Q: The target is a PqqD family protein from Lachnospiraceae: MERDEKSSVTLSSSETQEHLPEGTKEENVRVFRANPNFLLREVAGESVLVPVGEAGMFENSVISLNETCSFLWKLFQEPRSAEDVIAEARKEYSDPDGEMEQGIKDFIREYLQYGLLKEE

The starting nanobody is: QGQLVESGGGLVQPGGSLRLSCADAGDTSGVIYMAWYRQAPGKERELVAKIYSDGSIEYADFVKGRFTISRDNAKSTLYLQMNSLKPEDTAMYYCARQQGIGRLVYITYWGQGTRVTVSA

The predicted pose of the binder on its target:
Amino acid sequence: MERDEKSSVTLSSSETQEHLPEGTKEENVRVFRANPNFLLREVAGESVLVPVGEAGMFENSVISLNETCSFLWKLFQEPRSAEDVIAEARKEYSDPDGEMEQGIKDFIREYLQYGLLKEE
Amino acid sequence: QGQLVESGGGLVQPGGSLRLSCADAGDTSGVIYMAWYRQAPGKERELVAKIYSDGSIEYADFVKGRFTISRDNAKSTLYLQMNSLKPEDTAMYYCARQQGIGRLVYITYWGQGTRVTVSA
């Protein structure tokens, strides 16, 4: 279970951790939201993001989403942490290969890189 | 910008032929496919033909052998040969290029379109 700072796999009990009074999760929890300049549309059975404002490198283009990326995009219509989204995904999908958590983190990282998600 | 520029549209009688061209000046790294789409007034944009980077081709059912998509890599140009044109082929025809710009982000660029009018 590792995020930017916390995804080191076993930085756990053998490494001493001071307990913080106010719950470190809230202070260190990164929250992300879909960039409102991109709208999800269905075109000929395909999910795409359509730029509707300042789009930067995406002018005159759309971003194609597979089913999983479309699901994650919909969740990020509200501000959410990676943990929130992982929890929601576990309700809808099985994870037989154990790759769901990393896949969602990869989605967040790449979508932030291209400005499709914004950190709040 | 990755500009796609279509040409070759025009007015033609039923049964006639046109050859559309799409000049592609953009970076083609990571191209998945190039395609022709069309959109008649008041209708949704629909696929006409798609050619994948491995050379495989898909045609929409309505094409029924009348159109041929091809690519000249030396000229960086996509073509659509349209024969046996019918009034229902009247539409704006758009060139498109889909490519991956990351592991999870696939972008489809559109040209500005070229108009085809088939009328007696």

A: All structures and binding effects discussed here are computed, not measured.

Q: Numbering sequentially along each chain, the first design changes Gly102 to Val and Tyr106 to Leu in the binder's CDR3 loop. Gly102 grazes target Glu110 and Tyr114, while Tyr106 pairs backbones with target Ser64. Is this a poorer binder?

A: No, it is predicted to be about equivalent, so the starting design remains the template. Val102 rests against target Glu110 and Tyr114, though binder Ile101 and Val105 lose backbone hydrogen bonds. Leu106 keeps the pairing, which probably depends little on the side chain.

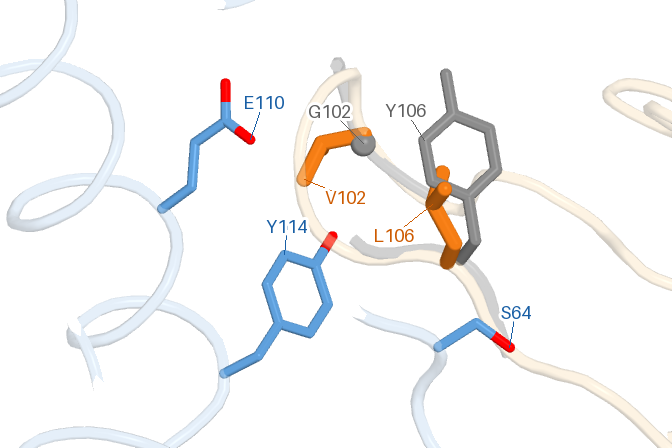
Tyr106 to Leu and Gly102 to Val, with old side chains gray, new ones orange, and target Ser64, Glu110 and Tyr114 blue. Each close-up shows one of several predicted models, with close polar atoms joined by dashes; the description keeps to bonds found in a majority of the models.

Q: Take Gln98 to Lys with Ile101 to Asn. Gln98 hydrogen-bonds to target Ser64, and Ile101 lies against target Phe58 and Tyr114. Is the change favorable?

A: No, it is predicted to be highly unfavorable, and no reliable complex emerges. Polar asparagine may suit those aromatic rings poorly, but either mutation could be responsible.

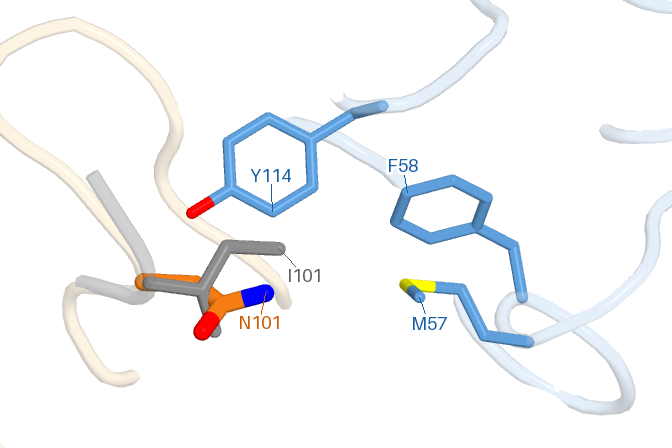
Ile101 to Asn, with target Met57, Phe58 and Tyr114.

Q: How do Ile101 to Trp, beside those same rings, and Tyr106 to Gln, at the backbone pairing, change binding?

A: They sharply erode predicted binding, leaving the binder's placement uncertain. Tryptophan may be too bulky there, although the glutamine could also contribute.

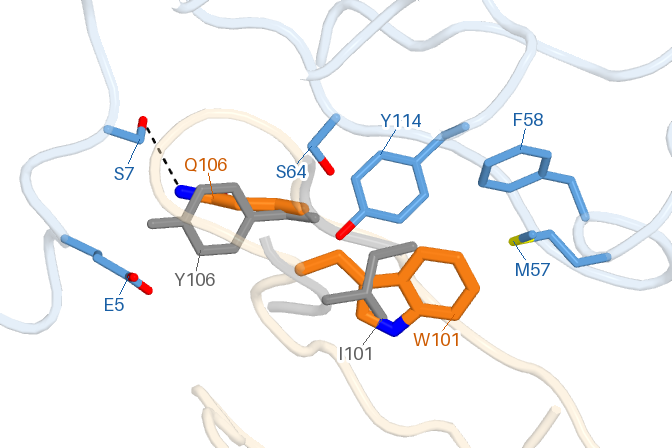
Tyr106 to Gln and Ile101 to Trp, with target Phe58, Ser64 and Tyr114.

Q: Consider Ile107 to Arg and Tyr109 to Leu, further along CDR3. Ile107 touches target Phe58, and Tyr109 target Ser61. Is binding diminished?

A: No, predicted binding is enhanced, and this becomes the template. Arg107 lies along target Phe58 and Ser61 and hydrogen-bonds to the Met57 backbone, while Leu109 meets target Asn60. A closer fit to this target loop may explain the gain.

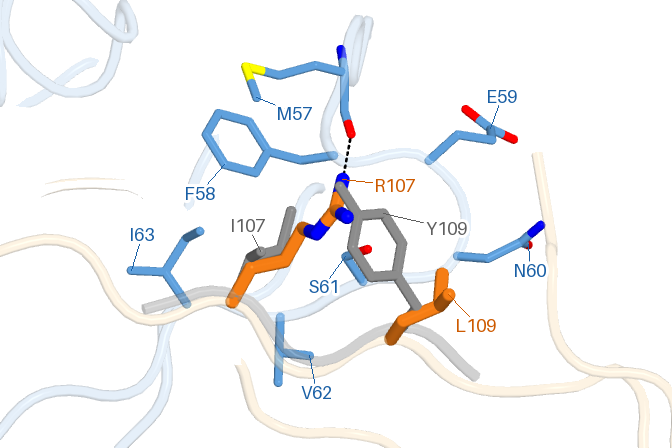
Ile107 to Arg and Tyr109 to Leu, with target Met57, Phe58, Asn60 and Ser61.

Q: What about Val105 to Ile with Tyr106 to Phe? Val105 sits among target Glu110, Tyr111, Tyr114 and Leu116, next to Tyr106's backbone pairing. Would I regret ordering it?

A: Not really; expected binding is about unchanged, and the template stays. Ile105 also reaches target Phe58 and Ile63, and Phe106 keeps the pairing. Binder Ile101 loses its contact with target Phe58 and its bond to Tyr114, perhaps offsetting the extra packing.

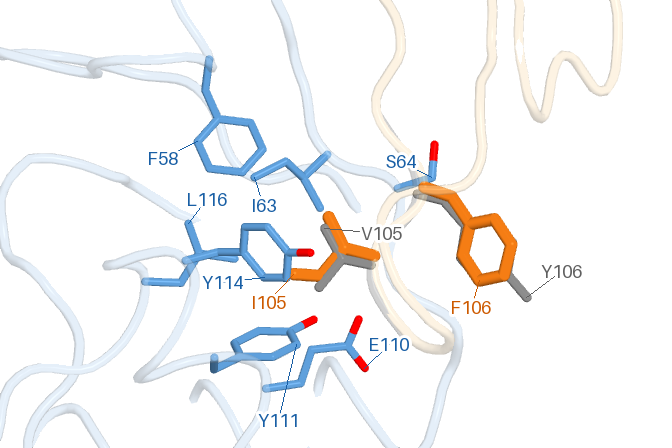
Val105 to Ile and Tyr106 to Phe, with target Phe58, Ile63, Ser64 and Tyr111.

Q: Now Tyr33 to Asn, in CDR1, and Arg107 to Lys. Tyr33 only brushes target Glu46, while Arg107 holds target Met57, Phe58 and Ser61. Stronger or weaker?

A: Far weaker in the prediction, with no dependable binding geometry. Lysine keeps the charge but lacks arginine's flat end, which may matter for packing. An effect of losing Tyr33 cannot be excluded.

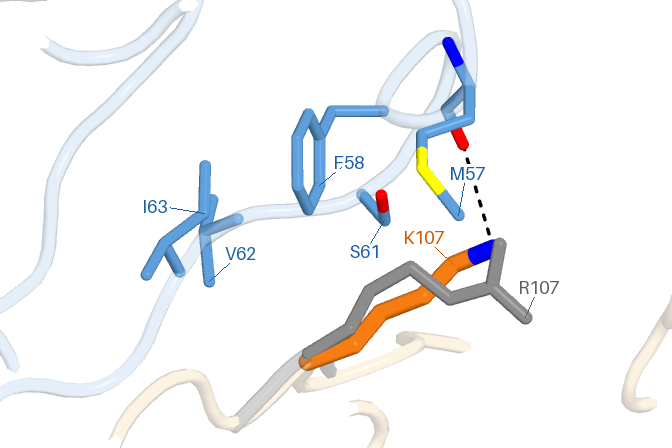
Arg107 to Lys, with target Met57, Phe58 and Ser61.

Q: Another design has Leu104 to Lys and Val105 to Met. Leu104 rests on the target helix at Asp106, Phe107 and Glu110, and Val105 fills the neighboring tyrosine-lined patch. Is it a poorer binder?

A: Yes, it is predicted to be much poorer, and its contacts cannot be assigned. A charge beside target Phe107 may be costly, or flexible methionine may fit less well than a branched side chain.

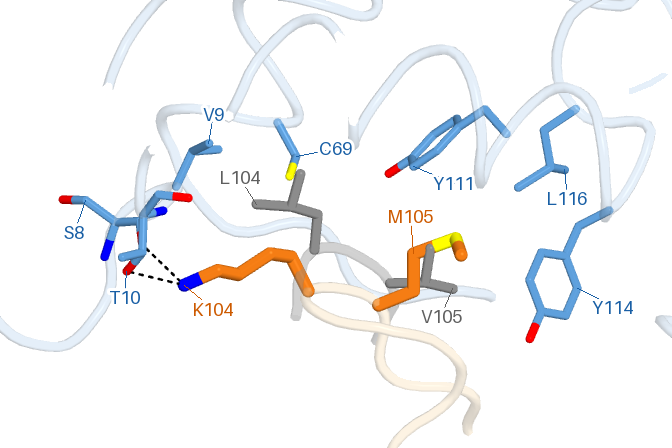
Val105 to Met and Leu104 to Lys, with target Tyr111, Tyr114 and Leu116.

Q: Is it favorable to combine Leu104 to Ile, on that helix, with Arg107 to Gly, against target Met57, Phe58 and Ser61?

A: No, the computed effect is very unfavorable, without a trustworthy complex. Isoleucine is a conservative replacement, so the likelier cause is glycine, which removes side-chain packing and loosens the backbone.

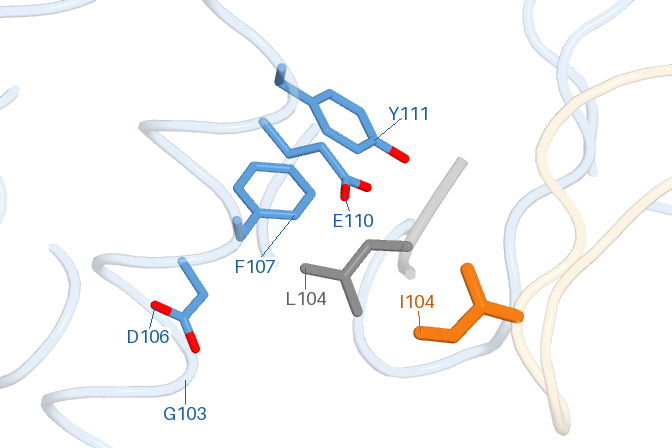
Leu104 to Ile, laid onto the template's pose, with target Asp106, Phe107 and Glu110.

Q: How do Leu104 to Trp and Leu109 to Gln affect binding? The first leucine touches that same helix, the second target Asn60.

A: They leave predicted binding about as it is, and neither is kept. Trp104 extends to target Cys69 and Gly103, and Gln109 meets target Ser61. Binder Trp110 loses its backbone bond to target Asn60, possibly cancelling the benefit of broader packing.

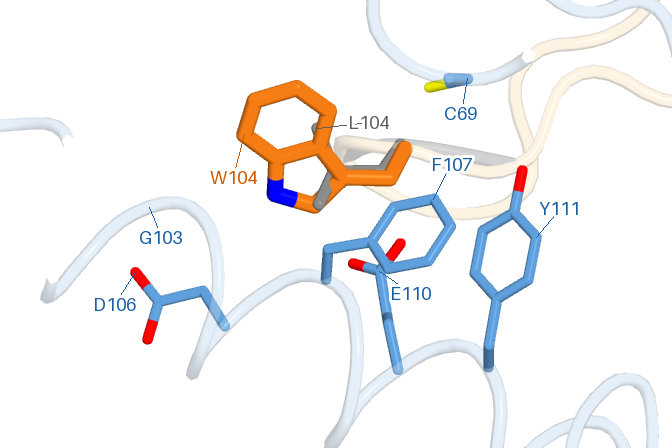
Leu104 to Trp, with target Cys69, Gly103 and Phe107.

Q: Take Gly102 to Tyr, Arg103 to His and Leu109 to Arg. Gly102 skims target Glu110 and Tyr114, Arg103 forms a salt bridge with target Asp106, and Leu109 touches target Asn60. Is binding diminished?

A: Yes, modelled binding is greatly diminished. Tyr102 presses against target Glu110 and Tyr114, His103 hydrogen-bonds to target Glu110, and Arg109 to the target's Met57 backbone. However, the salt bridge and backbone bonds from binder Ile101 and Val105 disappear, which may outweigh those additions.

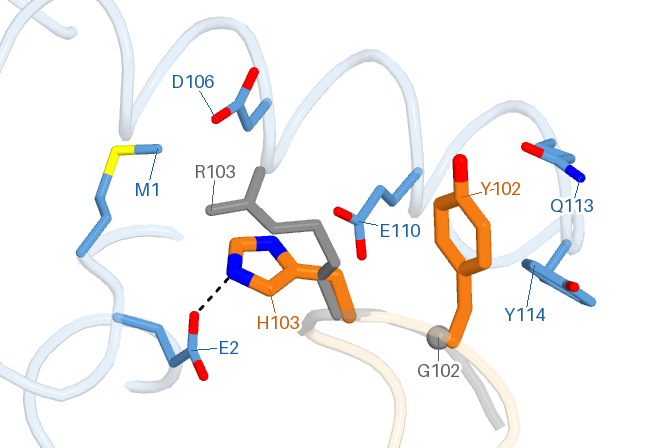
Arg103 to His and Gly102 to Tyr, with target Asp106, Glu110 and Tyr114.

Q: Suppose Leu104 to Ile comes with Arg107 to Phe. Leu104 sits on the target helix, and Arg107 against target Met57, Phe58 and Ser61. Would I regret that order?

A: No, it improves predicted binding and becomes the template. Ile104 keeps the helix contacts, and binder Phe107 nestles against target Phe58 and Ile63. The earlier design with Gly107 differs only at that position, so phenylalanine is clearly favored over glycine, probably because it covers these hydrophobic residues.

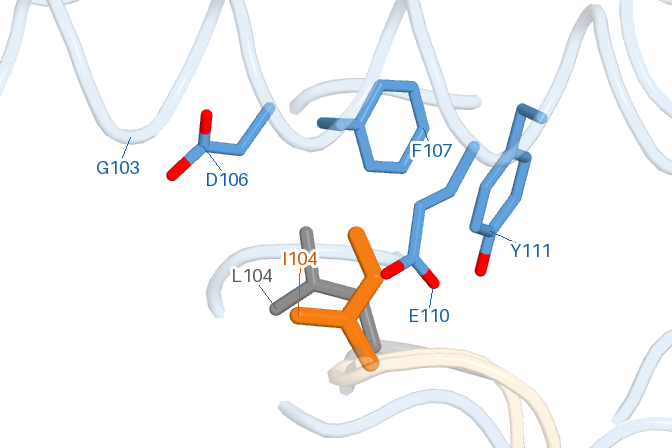
Leu104 to Ile, with target Asp106, Phe107 and Glu110.

Q: Next are Val105 to Ala and Tyr106 to Arg. Val105 now touches target Phe58, Tyr111, Tyr114 and Leu116, and Tyr106 still pairs with target Ser64. Stronger or weaker?

A: Much weaker by computation, with no settled placement. Alanine probably underfills the hydrophobic patch, though the arginine may share the blame.

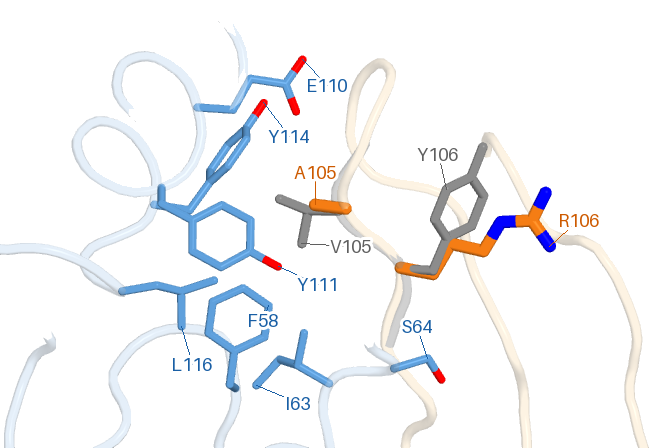
Val105 to Ala and Tyr106 to Arg, laid onto the template's pose, with target Phe58, Ser64 and Tyr111.

Q: Consider Gln98 to Tyr, Ile104 to Leu and Val105 to Ile. Gln98 bonds to target Ser64, Ile104 lies on the helix, and Val105 occupies that patch. Is this a poorer binder?

A: No, it is predicted to be better, and becomes the template. Tyr98 only grazes target Lys6 and Ser64, Leu104 keeps the helix contacts, and Ile105 adds packing against target Glu110. Fuller packing may help, but Ile105 also appears in a neutral design, so the contacts do not clearly explain the gain.

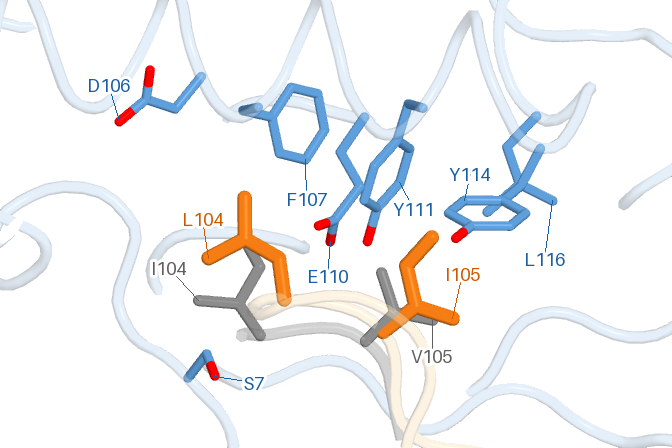
Val105 to Ile and Ile104 to Leu, with the old binder laid onto the new pose beside target Phe107, Glu110 and Tyr111.

Q: Are Leu104 to Gly and Ile105 to His favorable, at those same helix and patch contacts?

A: No, they are predicted to be strongly unfavorable. The binder shifts, with Gly104 scarcely reaching target Asn66 and His105 against target Cys69 and Tyr111. Losing adjacent hydrophobic anchors is the likely cause.

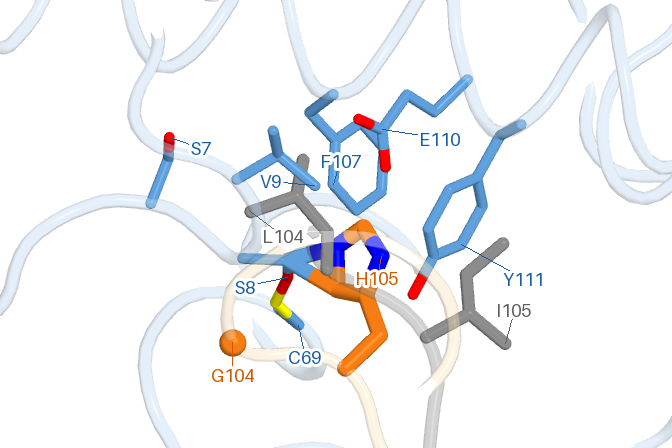
Ile105 to His and Leu104 to Gly, with target Cys69, Phe107 and Tyr111.

Q: What do Arg103 to Pro and Phe107 to Ile do? Arg103 makes backbone hydrogen bonds to target Ser7 and Glu110, and binder Phe107 covers target Phe58 and Ile63.

A: They erode predicted binding. Pro103 loses those bonds, while Ile107 meets the same partners as the ring it replaces. Proline's missing backbone NH or isoleucine's smaller surface could account for the decline.

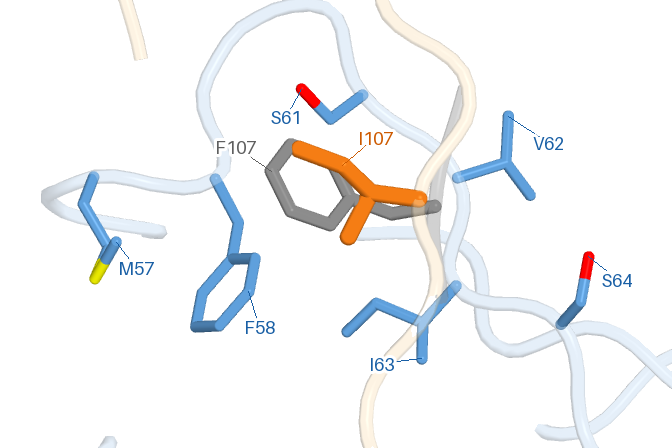
Phe107 to Ile, with target Phe58 and Ile63.

Q: With Arg103 to Asn and Tyr106 to Asn, both old residues bond through the backbone, the first to target Ser7 and Glu110, the second to Ser64. Is binding diminished?

A: No, predicted binding is about the same, and the template stays. The bonds to target Glu110 and Ser64 survive, and Asn106 adds contacts with target Glu5 and Lys6. The backbone seems to do much of the work at both positions.

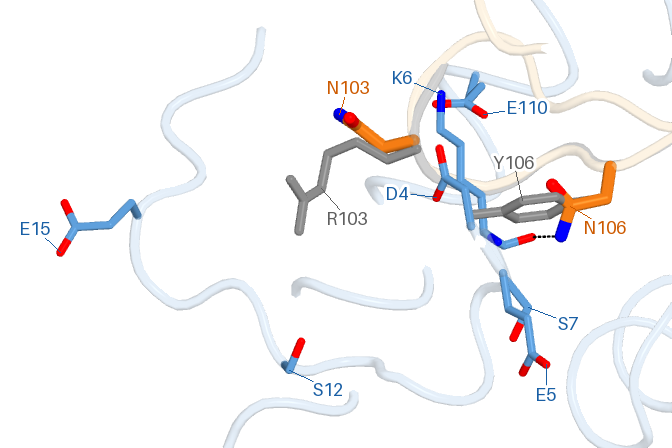
Tyr106 to Asn and Arg103 to Asn, with target Glu5, Lys6 and Glu110.

Q: Then take Tyr98 to Arg, Arg103 to Pro and Leu109 to Tyr. Tyr98 brushes target Lys6 and Ser64, Arg103 makes those backbone bonds, and Leu109 touches target Asn60. Would I regret ordering it?

A: Probably; expected binding gets far worse. Arg98 hydrogen-bonds to target Ser64 and Tyr109 to the target's Met57 backbone, but Pro103 merely leans on target Glu110. Proline is again a suspect, though its effect is not isolated.

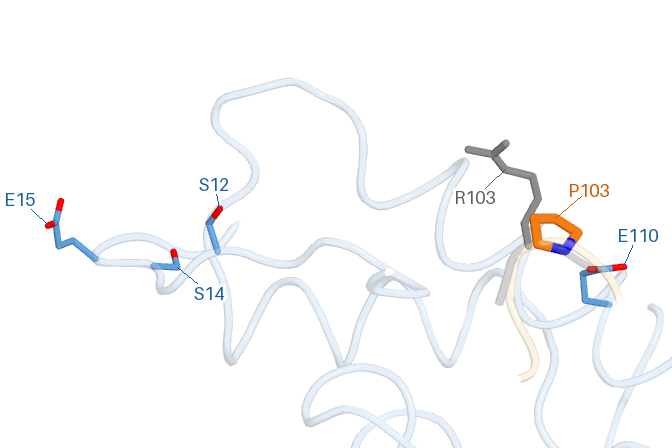
Arg103 to Pro, with target Ser12, Ser14, Glu15 and Glu110.

Q: Which design ranks best overall?

A: The one carrying Gln98 to Tyr, Val105 to Ile, Ile107 to Phe and Tyr109 to Leu, which is predicted to bind far better than the start. Its sequence is: QGQLVESGGGLVQPGGSLRLSCADAGDTSGVIYMAWYRQAPGKERELVAKIYSDGSIEYADFVKGRFTISRDNAKSTLYLQMNSLKPEDTAMYYCARYQGIGRLIYFTLWGQGTRVTVSA

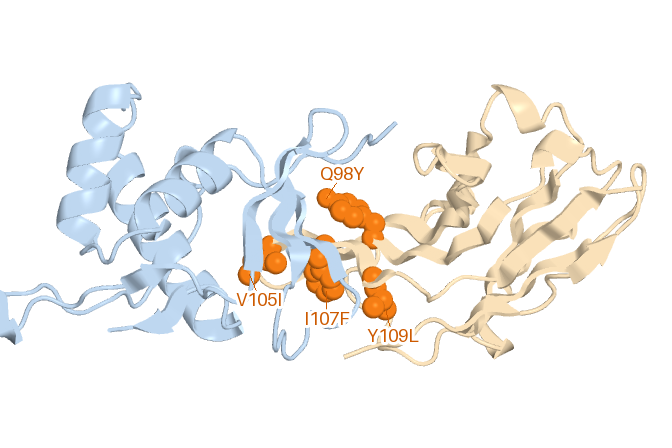
The whole final complex, with the target pale blue, the binder pale orange, and side chains that differ from the start as orange spheres.

Q: What does this target want from a binder?

A: The predictions favor a CDR3 that combines hydrophobic packing with backbone pairing. Ile101 lies against target Met57 and Tyr114. Position 104 suits leucine or isoleucine on the target helix and tolerates tryptophan. Position 105 suits isoleucine or valine among target Phe58, Tyr111, Tyr114 and Leu116. At 107, the best designs place phenylalanine against target Phe58 and Ile63, with arginine also workable, and they keep leucine at 109.

Binder Tyr106, Thr108 and framework Trp110 pair backbones with target Ser64, Val62 and Asn60, and position 106 accepts several side chains. Position 103 appears to need its backbone bond to target Glu110, which arginine and asparagine both supply.

Since the mutations come in combinations, the cautions are inferences. The predictions argue against proline at 103, glycine at 104 or 107, lysine at 104, and straying from branched hydrophobic side chains at 101 and 105.